Minibinder edits against a deaminase-reductase C-terminal domain protein

The binder covers a surface of the target made of one exposed strand (S100 to V104), the loops on either side of it (E96 to R99, then P105 and H106), a helix end at F94 and A95, a second loop from D85 to A91, and a basic patch at R111 and R115. The target is a bacterial bifunctional deaminase-reductase C-terminal domain-containing protein from Alphaproteobacteria, and the sequence here may be only one domain of it. The binder is a 63-residue minibinder. Its strand 3 (G20 to P28) runs along the target's strand, its helix 1 faces D85 to F94, and its loop at F8 and G9 sits by the basic patch.

No binding was measured: the structures and every effect described below are a model's predictions.

Target sequence: MTGAARPRVTLKLATSLDGRIALANGASQWITGPESRAEVHRMRAAHEAILTGIGTVLADNPRLTARPEGGCDRQPDVVIMDSRDRTPSDAAVFAEAGRSVTLVPHRDLARAVARYNTVMIEAGAQIAAAAIAADLVDRIEWFRAPVMLGGDGLPVVAALGLETLEAAPIFKRTGIRERGADLQESYERIR

Starting binder sequence: GLAIDDVFGHRRVIVTGRRGLRVIRLIPLPDNADDDEVNAELDRQAAAFARKARAIVDYHDRQ

Each mutant is compared with the template, meaning the best design so far.

1. This mutant carries two substitutions in binder strand 3, R to T at position 22 and I to L at position 24. R22 packs on the target's R99 and S100 and hydrogen-bonds to S100, while I24 packs on T102; both also pair backbone to backbone with the target strand. If the two go ahead together, the template is predicted to remain the better binder of the target. The model places neither new side chain reliably. T is shorter and uncharged, which may cost contacts at R99 and S100, but the two changes can't be separated. The template stays.

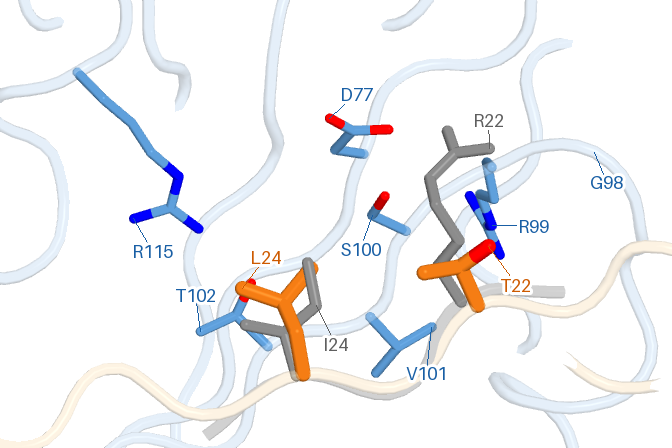
R22T and I24L near target residues R99, S100 and T102, with the old side chains gray, the new ones orange and the target's residues blue. Throughout, dashed lines are the polar contacts of just the one model drawn; the text follows the consensus of the predictions, so the two can differ.

2. The substitution is N to Q at position 39, in binder helix 1, where N39 has no steady contact with the target. So here's the deal with this mutant: it is predicted to bind the target worse. Q39 has no dependable position in the model either, so the contacts don't explain the drop. The template is unchanged.

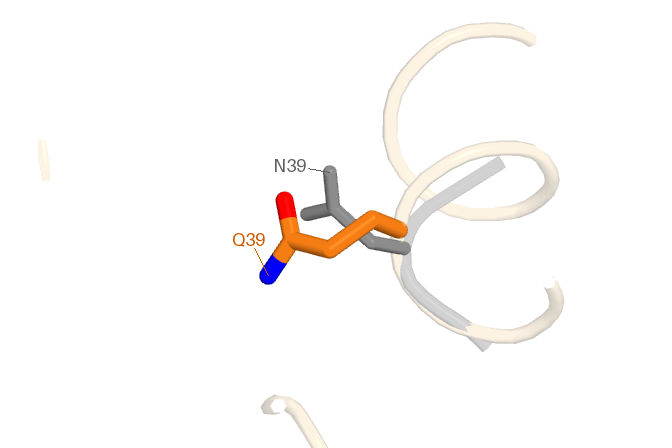
N39Q laid onto the earlier design's pose, with no target residue close enough to be drawn.

3. Here I becomes K at position 24, in the middle of binder strand 3. I24 packs on the target's T102, and its backbone pairs with V101 and L103. If you make this substitution, predicted binding to the target goes up. K24 keeps the backbone pairing and the packing on T102, and adds a hydrogen bond to S100. F49 of the binder also comes to rest on L103. A polar side chain probably suits S100 better than a greasy one, even with the like charge of R115 nearby. K24 is carried into the template.

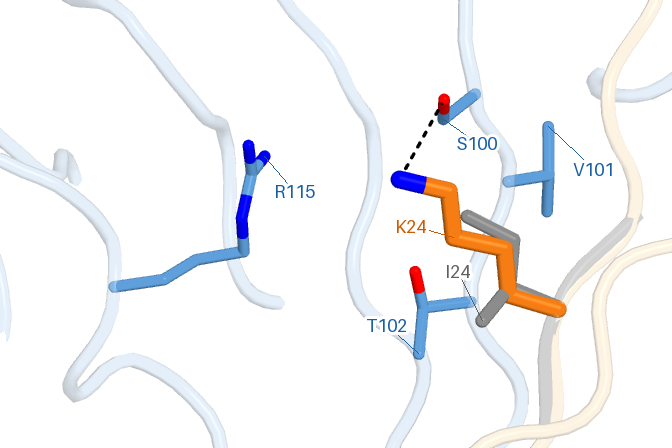
I24K beside target residues S100, V101, T102 and R115.

4. G to D at position 9 puts an acid in the binder loop by the basic patch, where the backbone of G9 hydrogen-bonds to the target's R111. G to D at 9 / the target: strongly unfavorable, as predicted. Opposite charges might have been expected to attract here, but the model finds no trustworthy position for D9, and the contacts leave the large loss unexplained. G9 stays in the template.

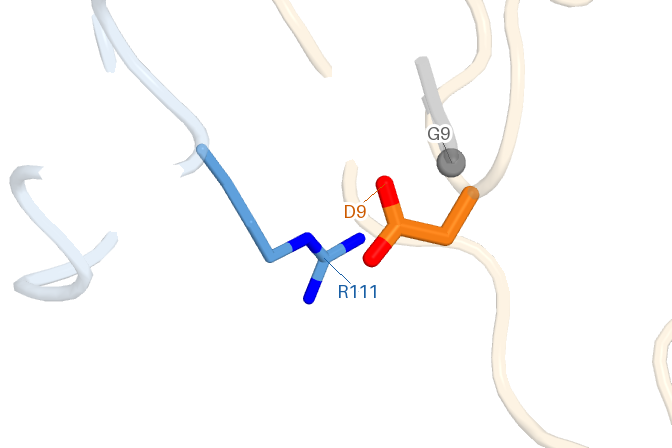
G9D laid onto the earlier design's pose, with target residue R111.

5. The next substitution is L to K at position 26, further along binder strand 3. L26 packs on the target's T102 and pairs through its backbone with L103. If it goes ahead, the template is expected to outperform the mutant as a binder of the target. Neither L26 contact persists, and K26 sits near R115, a like charge. F8 also lets go of A114, and H10 loses its hydrogen bond to H106. Trading a greasy side chain for a charged one near R115 is a likely cause. L26 is retained.

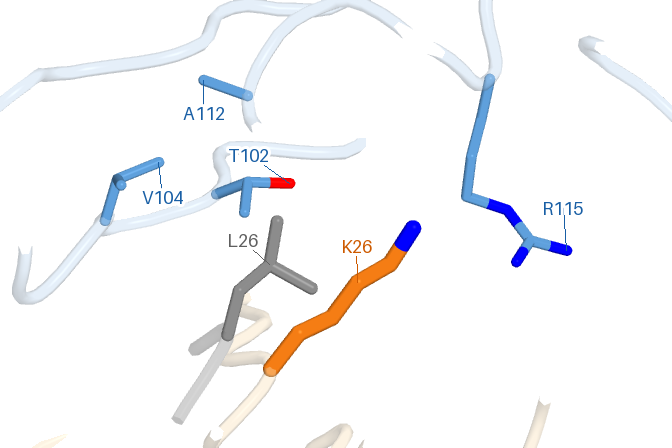
L26K beside target residues T102, V104, A112 and R115.

6. Two neighbors in the binder loop change together: F to L at position 8 and G to Y at position 9. F8 packs on the target's G3, A114 and R115, and the backbone of G9 hydrogen-bonds to R111. So here's the deal with the double mutant: it is predicted to bind the target better. L8 keeps only A114, while Y9 packs on R111. An aromatic ring can rest well against an arginine, which may be what helps, though the pair was not split. L8 and Y9 both enter the template.

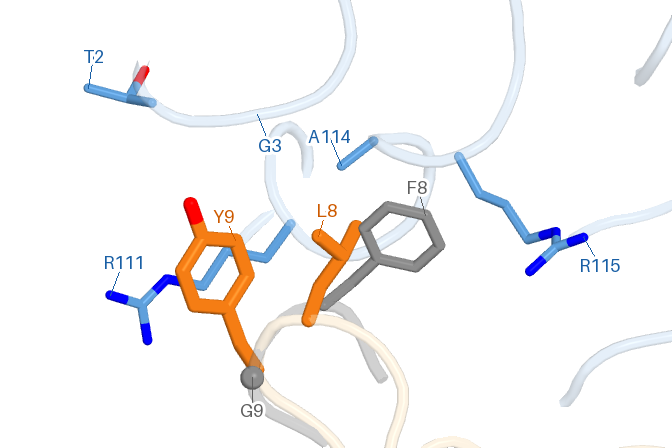
F8L and G9Y near target residues G3, R111, A114 and R115.

7. Position 24 changes again, now K to Y. K24 hydrogen-bonds to the target's S100, packs on S100 and T102, and pairs by backbone with V101 and L103. If you make this substitution, predicted binding to the target goes down, and by a lot. The model doesn't settle on a pose for Y24. A bulky aromatic may simply be a poor replacement for a slim, charged chain here. K24 stays.

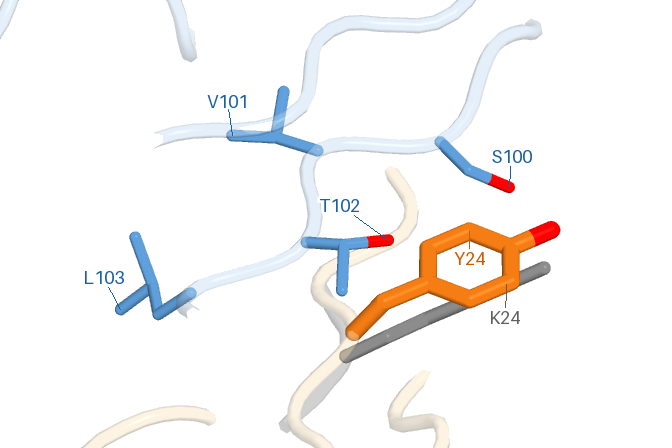
K24Y laid onto the earlier design's pose, with target residues S100, V101, T102 and L103.

8. R to L at position 19 falls in the loop leading into binder strand 3, where R19 only grazes the target's A97 and G98. R to L at 19 / the target: strongly unfavorable, by prediction. L19 has no clear placement, and contacts this slight don't account for so large a loss. The template keeps R19.

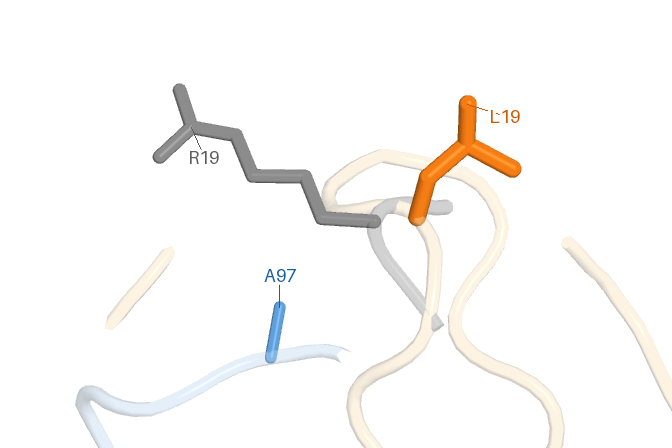
R19L near target residue A97.

9. Y to W at position 59 swaps one aromatic for a larger one in binder helix 1, where Y59 packs on the target's D90. If it goes ahead, the template is predicted to outperform it by a wide margin. W59 can't be positioned with confidence. The extra bulk may not fit beside D90, but no contact shows this directly. Y59 remains.

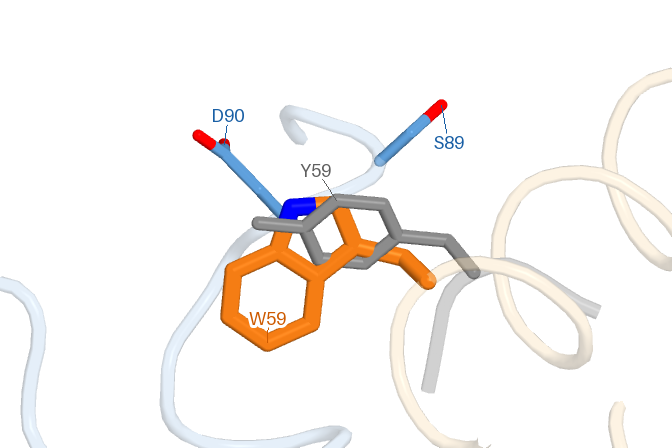
Y59W laid onto the earlier design's pose, with target residues S89 and D90.

10. This mutant has K to S at position 24, so the long charged chain that reaches the target's S100 and T102 becomes a short polar one. So here's the deal: it is predicted to bind the target about the same. S24 keeps the backbone pairing with V101 and L103 and hydrogen-bonds to T102, while R22 loses its hydrogen bond to S100. Gain and loss may roughly cancel. With no clear advantage, S24 is not adopted and K24 stays.

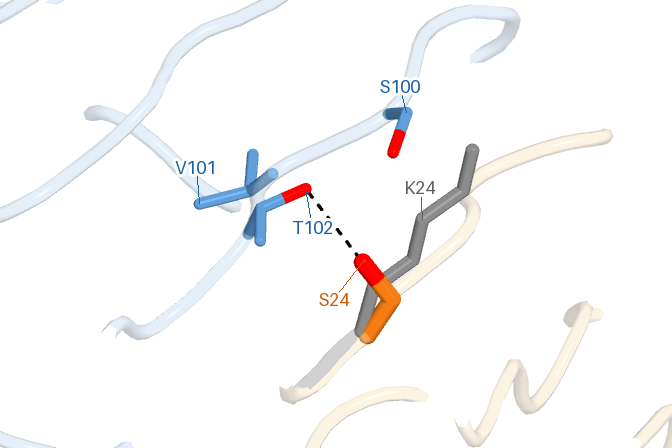
K24S beside target residues S100, V101 and T102.

11. Two helix 1 residues change together, Y to R at position 59 and H to F at position 60. Y59 packs on the target's D90; H60 packs on D90 and F94, and its side chain hydrogen-bonds to the backbone of S89. If you make both, predicted binding to the target goes down sharply. R59 stays on D90 and gains a hydrogen bond to S89, but F60 moves onto A95, E96 and A97. F can't replace the hydrogen bond H60 makes, a plausible part of the loss, though neither change was tried alone. Both originals stay.

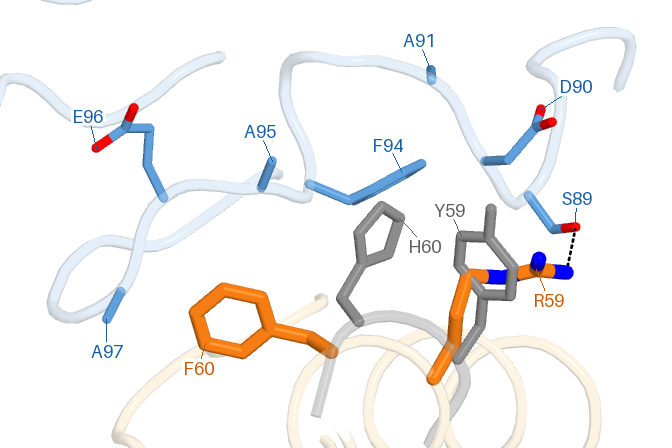
Y59R and H60F near target residues S89, D90, F94, A95, E96 and A97.

12. F to L at position 49 and K to P at position 52 also fall in binder helix 1. F49 packs on the target's L103, and K52 forms a salt bridge with D85. The pair / the target: strongly unfavorable, as predicted. Neither new residue is placed reliably. P tends to disrupt helices and can't carry K52's charge, so it is a natural suspect, but L49 came with it. The template is unchanged.

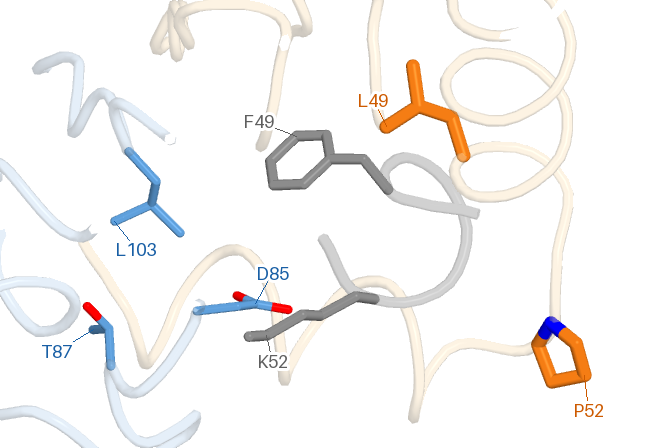
F49L and K52P laid onto the earlier design's pose, with target residues D85, T87 and L103.

13. R to L at position 22 tests a strand 3 residue whose side chain reaches the target's R99 and S100 and whose backbone pairs with R99 and V101. If it goes ahead, the template is expected to stay much the better binder of the target. L22 gets no firm pose. L can't make side-chain hydrogen bonds, so the one to S100 is probably missed. R22 stays.

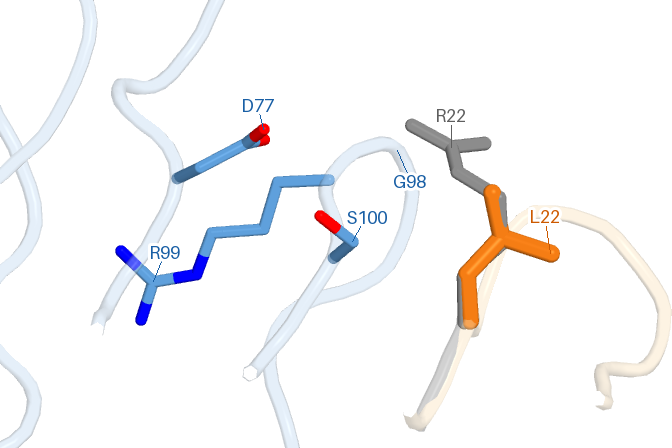
R22L near target residues G98, R99 and S100.

14. L to M at position 21 exchanges one greasy side chain for another, more flexible one, where L21 packs on the target's F94. So here's the deal with this mutant: it is predicted to bind the target far worse. M21 still packs on F94, and L8 even picks up R115, but the backbone pairing between the neighboring G20 and the target's G98 disappears. That loss may matter, though it is a thin explanation for so large a drop. L21 is kept.

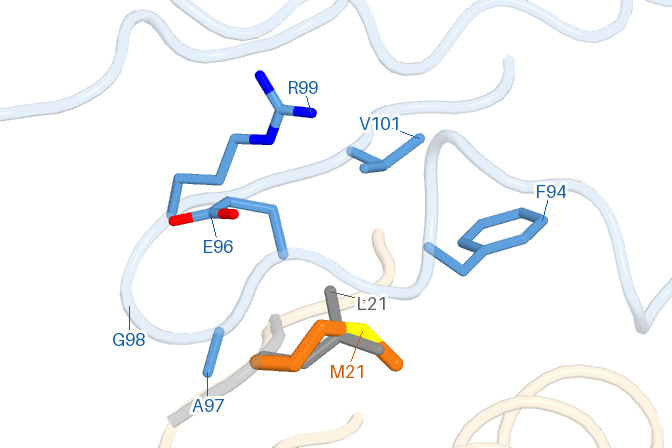
L21M near target residues F94, G98 and R99.

15. K to R at position 24 keeps the positive charge on a bulkier side chain, at the spot where K24 hydrogen-bonds to the target's S100. If you make this substitution, predicted binding to the target goes down by a large step. R24 keeps its backbone pairing and hydrogen-bonds to T102 instead of S100, but it also packs against R115, a like charge. Nearby, L26 loses its backbone bond to L103. Crowding R115 with a second arginine is a reasonable suspect. K24 stays.

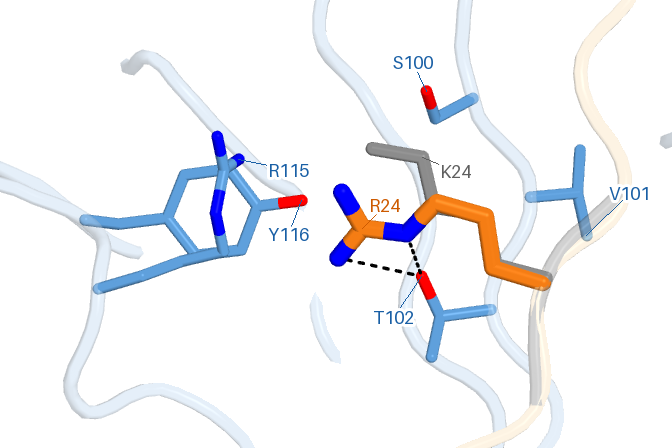
K24R beside target residues S100, T102 and R115.

16. Y to G at position 9 and K to H at position 52 change together. Y9 packs on the target's R111, and K52 forms a salt bridge with D85. The pair / the target: strongly unfavorable, by prediction. Neither G9 nor H52 has a dependable pose. G has no side chain to lay on R111, and H is a weaker partner for an acid than K, so either could contribute. Y9 and K52 both stay.

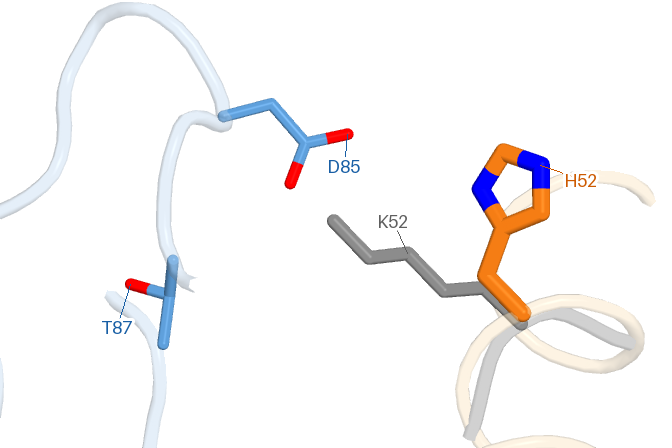
The K52H part of the mutant, near target residues D85 and T87.

17. R to Y at position 25, in binder strand 3, removes a salt bridge with the target's D85 and packing on P105. If it goes ahead, the template is predicted to be outperformed by a wide margin. Y25 packs on L103, F49 moves onto P105, L8 reaches R115, and K52 now packs on D85. An aromatic suits greasy L103, and K52 can still answer the charge of D85, which may be why losing R25 is affordable. Y25 joins the template.

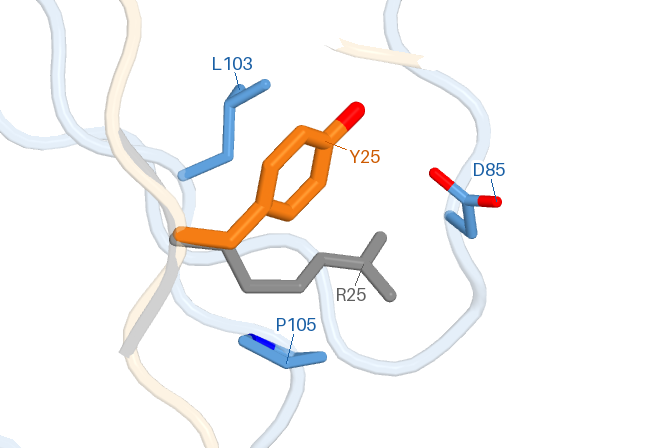
R25Y near target residues D85, L103 and P105.

18. K to R at position 24 is tried again, now with Y25 in the template. K24 still hydrogen-bonds to the target's S100 and packs on S100 and T102. So here's the deal with this mutant: it is again predicted to bind the target far worse. R24 packs on T102 and R115 but gives up S100, and L8 loses both A114 and R115. The like charge of R115 is again the likely problem. K24 stays.

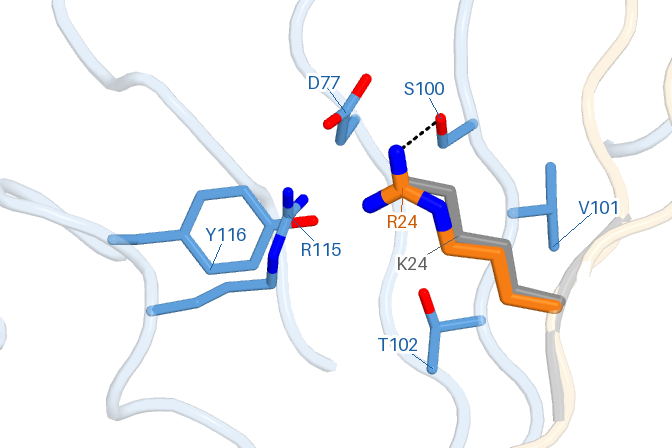
K24R in the Y25 background, beside target residues S100, T102 and R115.

The best design overall is therefore the template with L8, Y9, K24 and Y25, predicted to bind far better than the starting binder.

Final binder sequence: GLAIDDVLYHRRVIVTGRRGLRVKYLIPLPDNADDDEVNAELDRQAAAFARKARAIVDYHDRQ

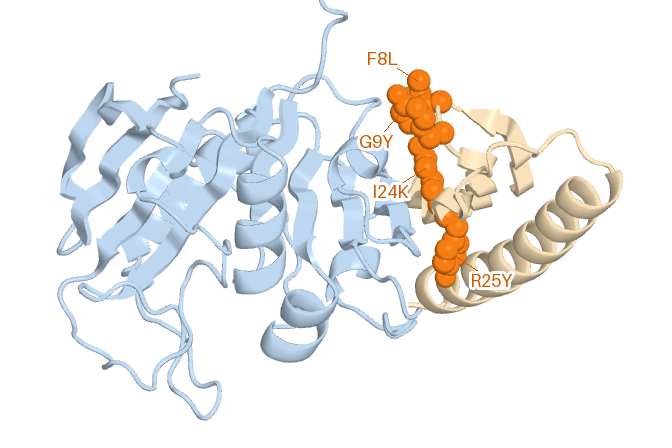
The whole final complex, target pale blue and binder pale orange, with the side chains that differ from the start as orange spheres.

What this target wants from a binder, as far as the predictions go, is a strand laid along S100 to L103 with a different kind of side chain at each position. Position 24 favors a slim polar residue: K and S come out level, I is weaker, and Y and R are far worse than K. Position 22 favors R, which serves R99 and S100, and L there is costly. Position 26 favors a greasy L over K, position 21 favors L over even the similar M, and position 25 favors an aromatic Y on L103 over R.

In the loop by the basic patch, Y9 on R111 looks useful beside L8, but both arrived together, and the later loss of Y9 came with a change at position 52. An acid at position 9 is disfavored, despite the positive charge nearby.

On the helix, the predictions favor keeping Y59 by D90, and probably H60 by S89 and K52 by D85, though 60 and 52 were only changed alongside other residues. R19 and N39 also seem worth leaving alone, for reasons the contacts don't show. Above all, avoid pushing extra positive bulk toward R115, and don't assume that a near-identical side chain will be tolerated.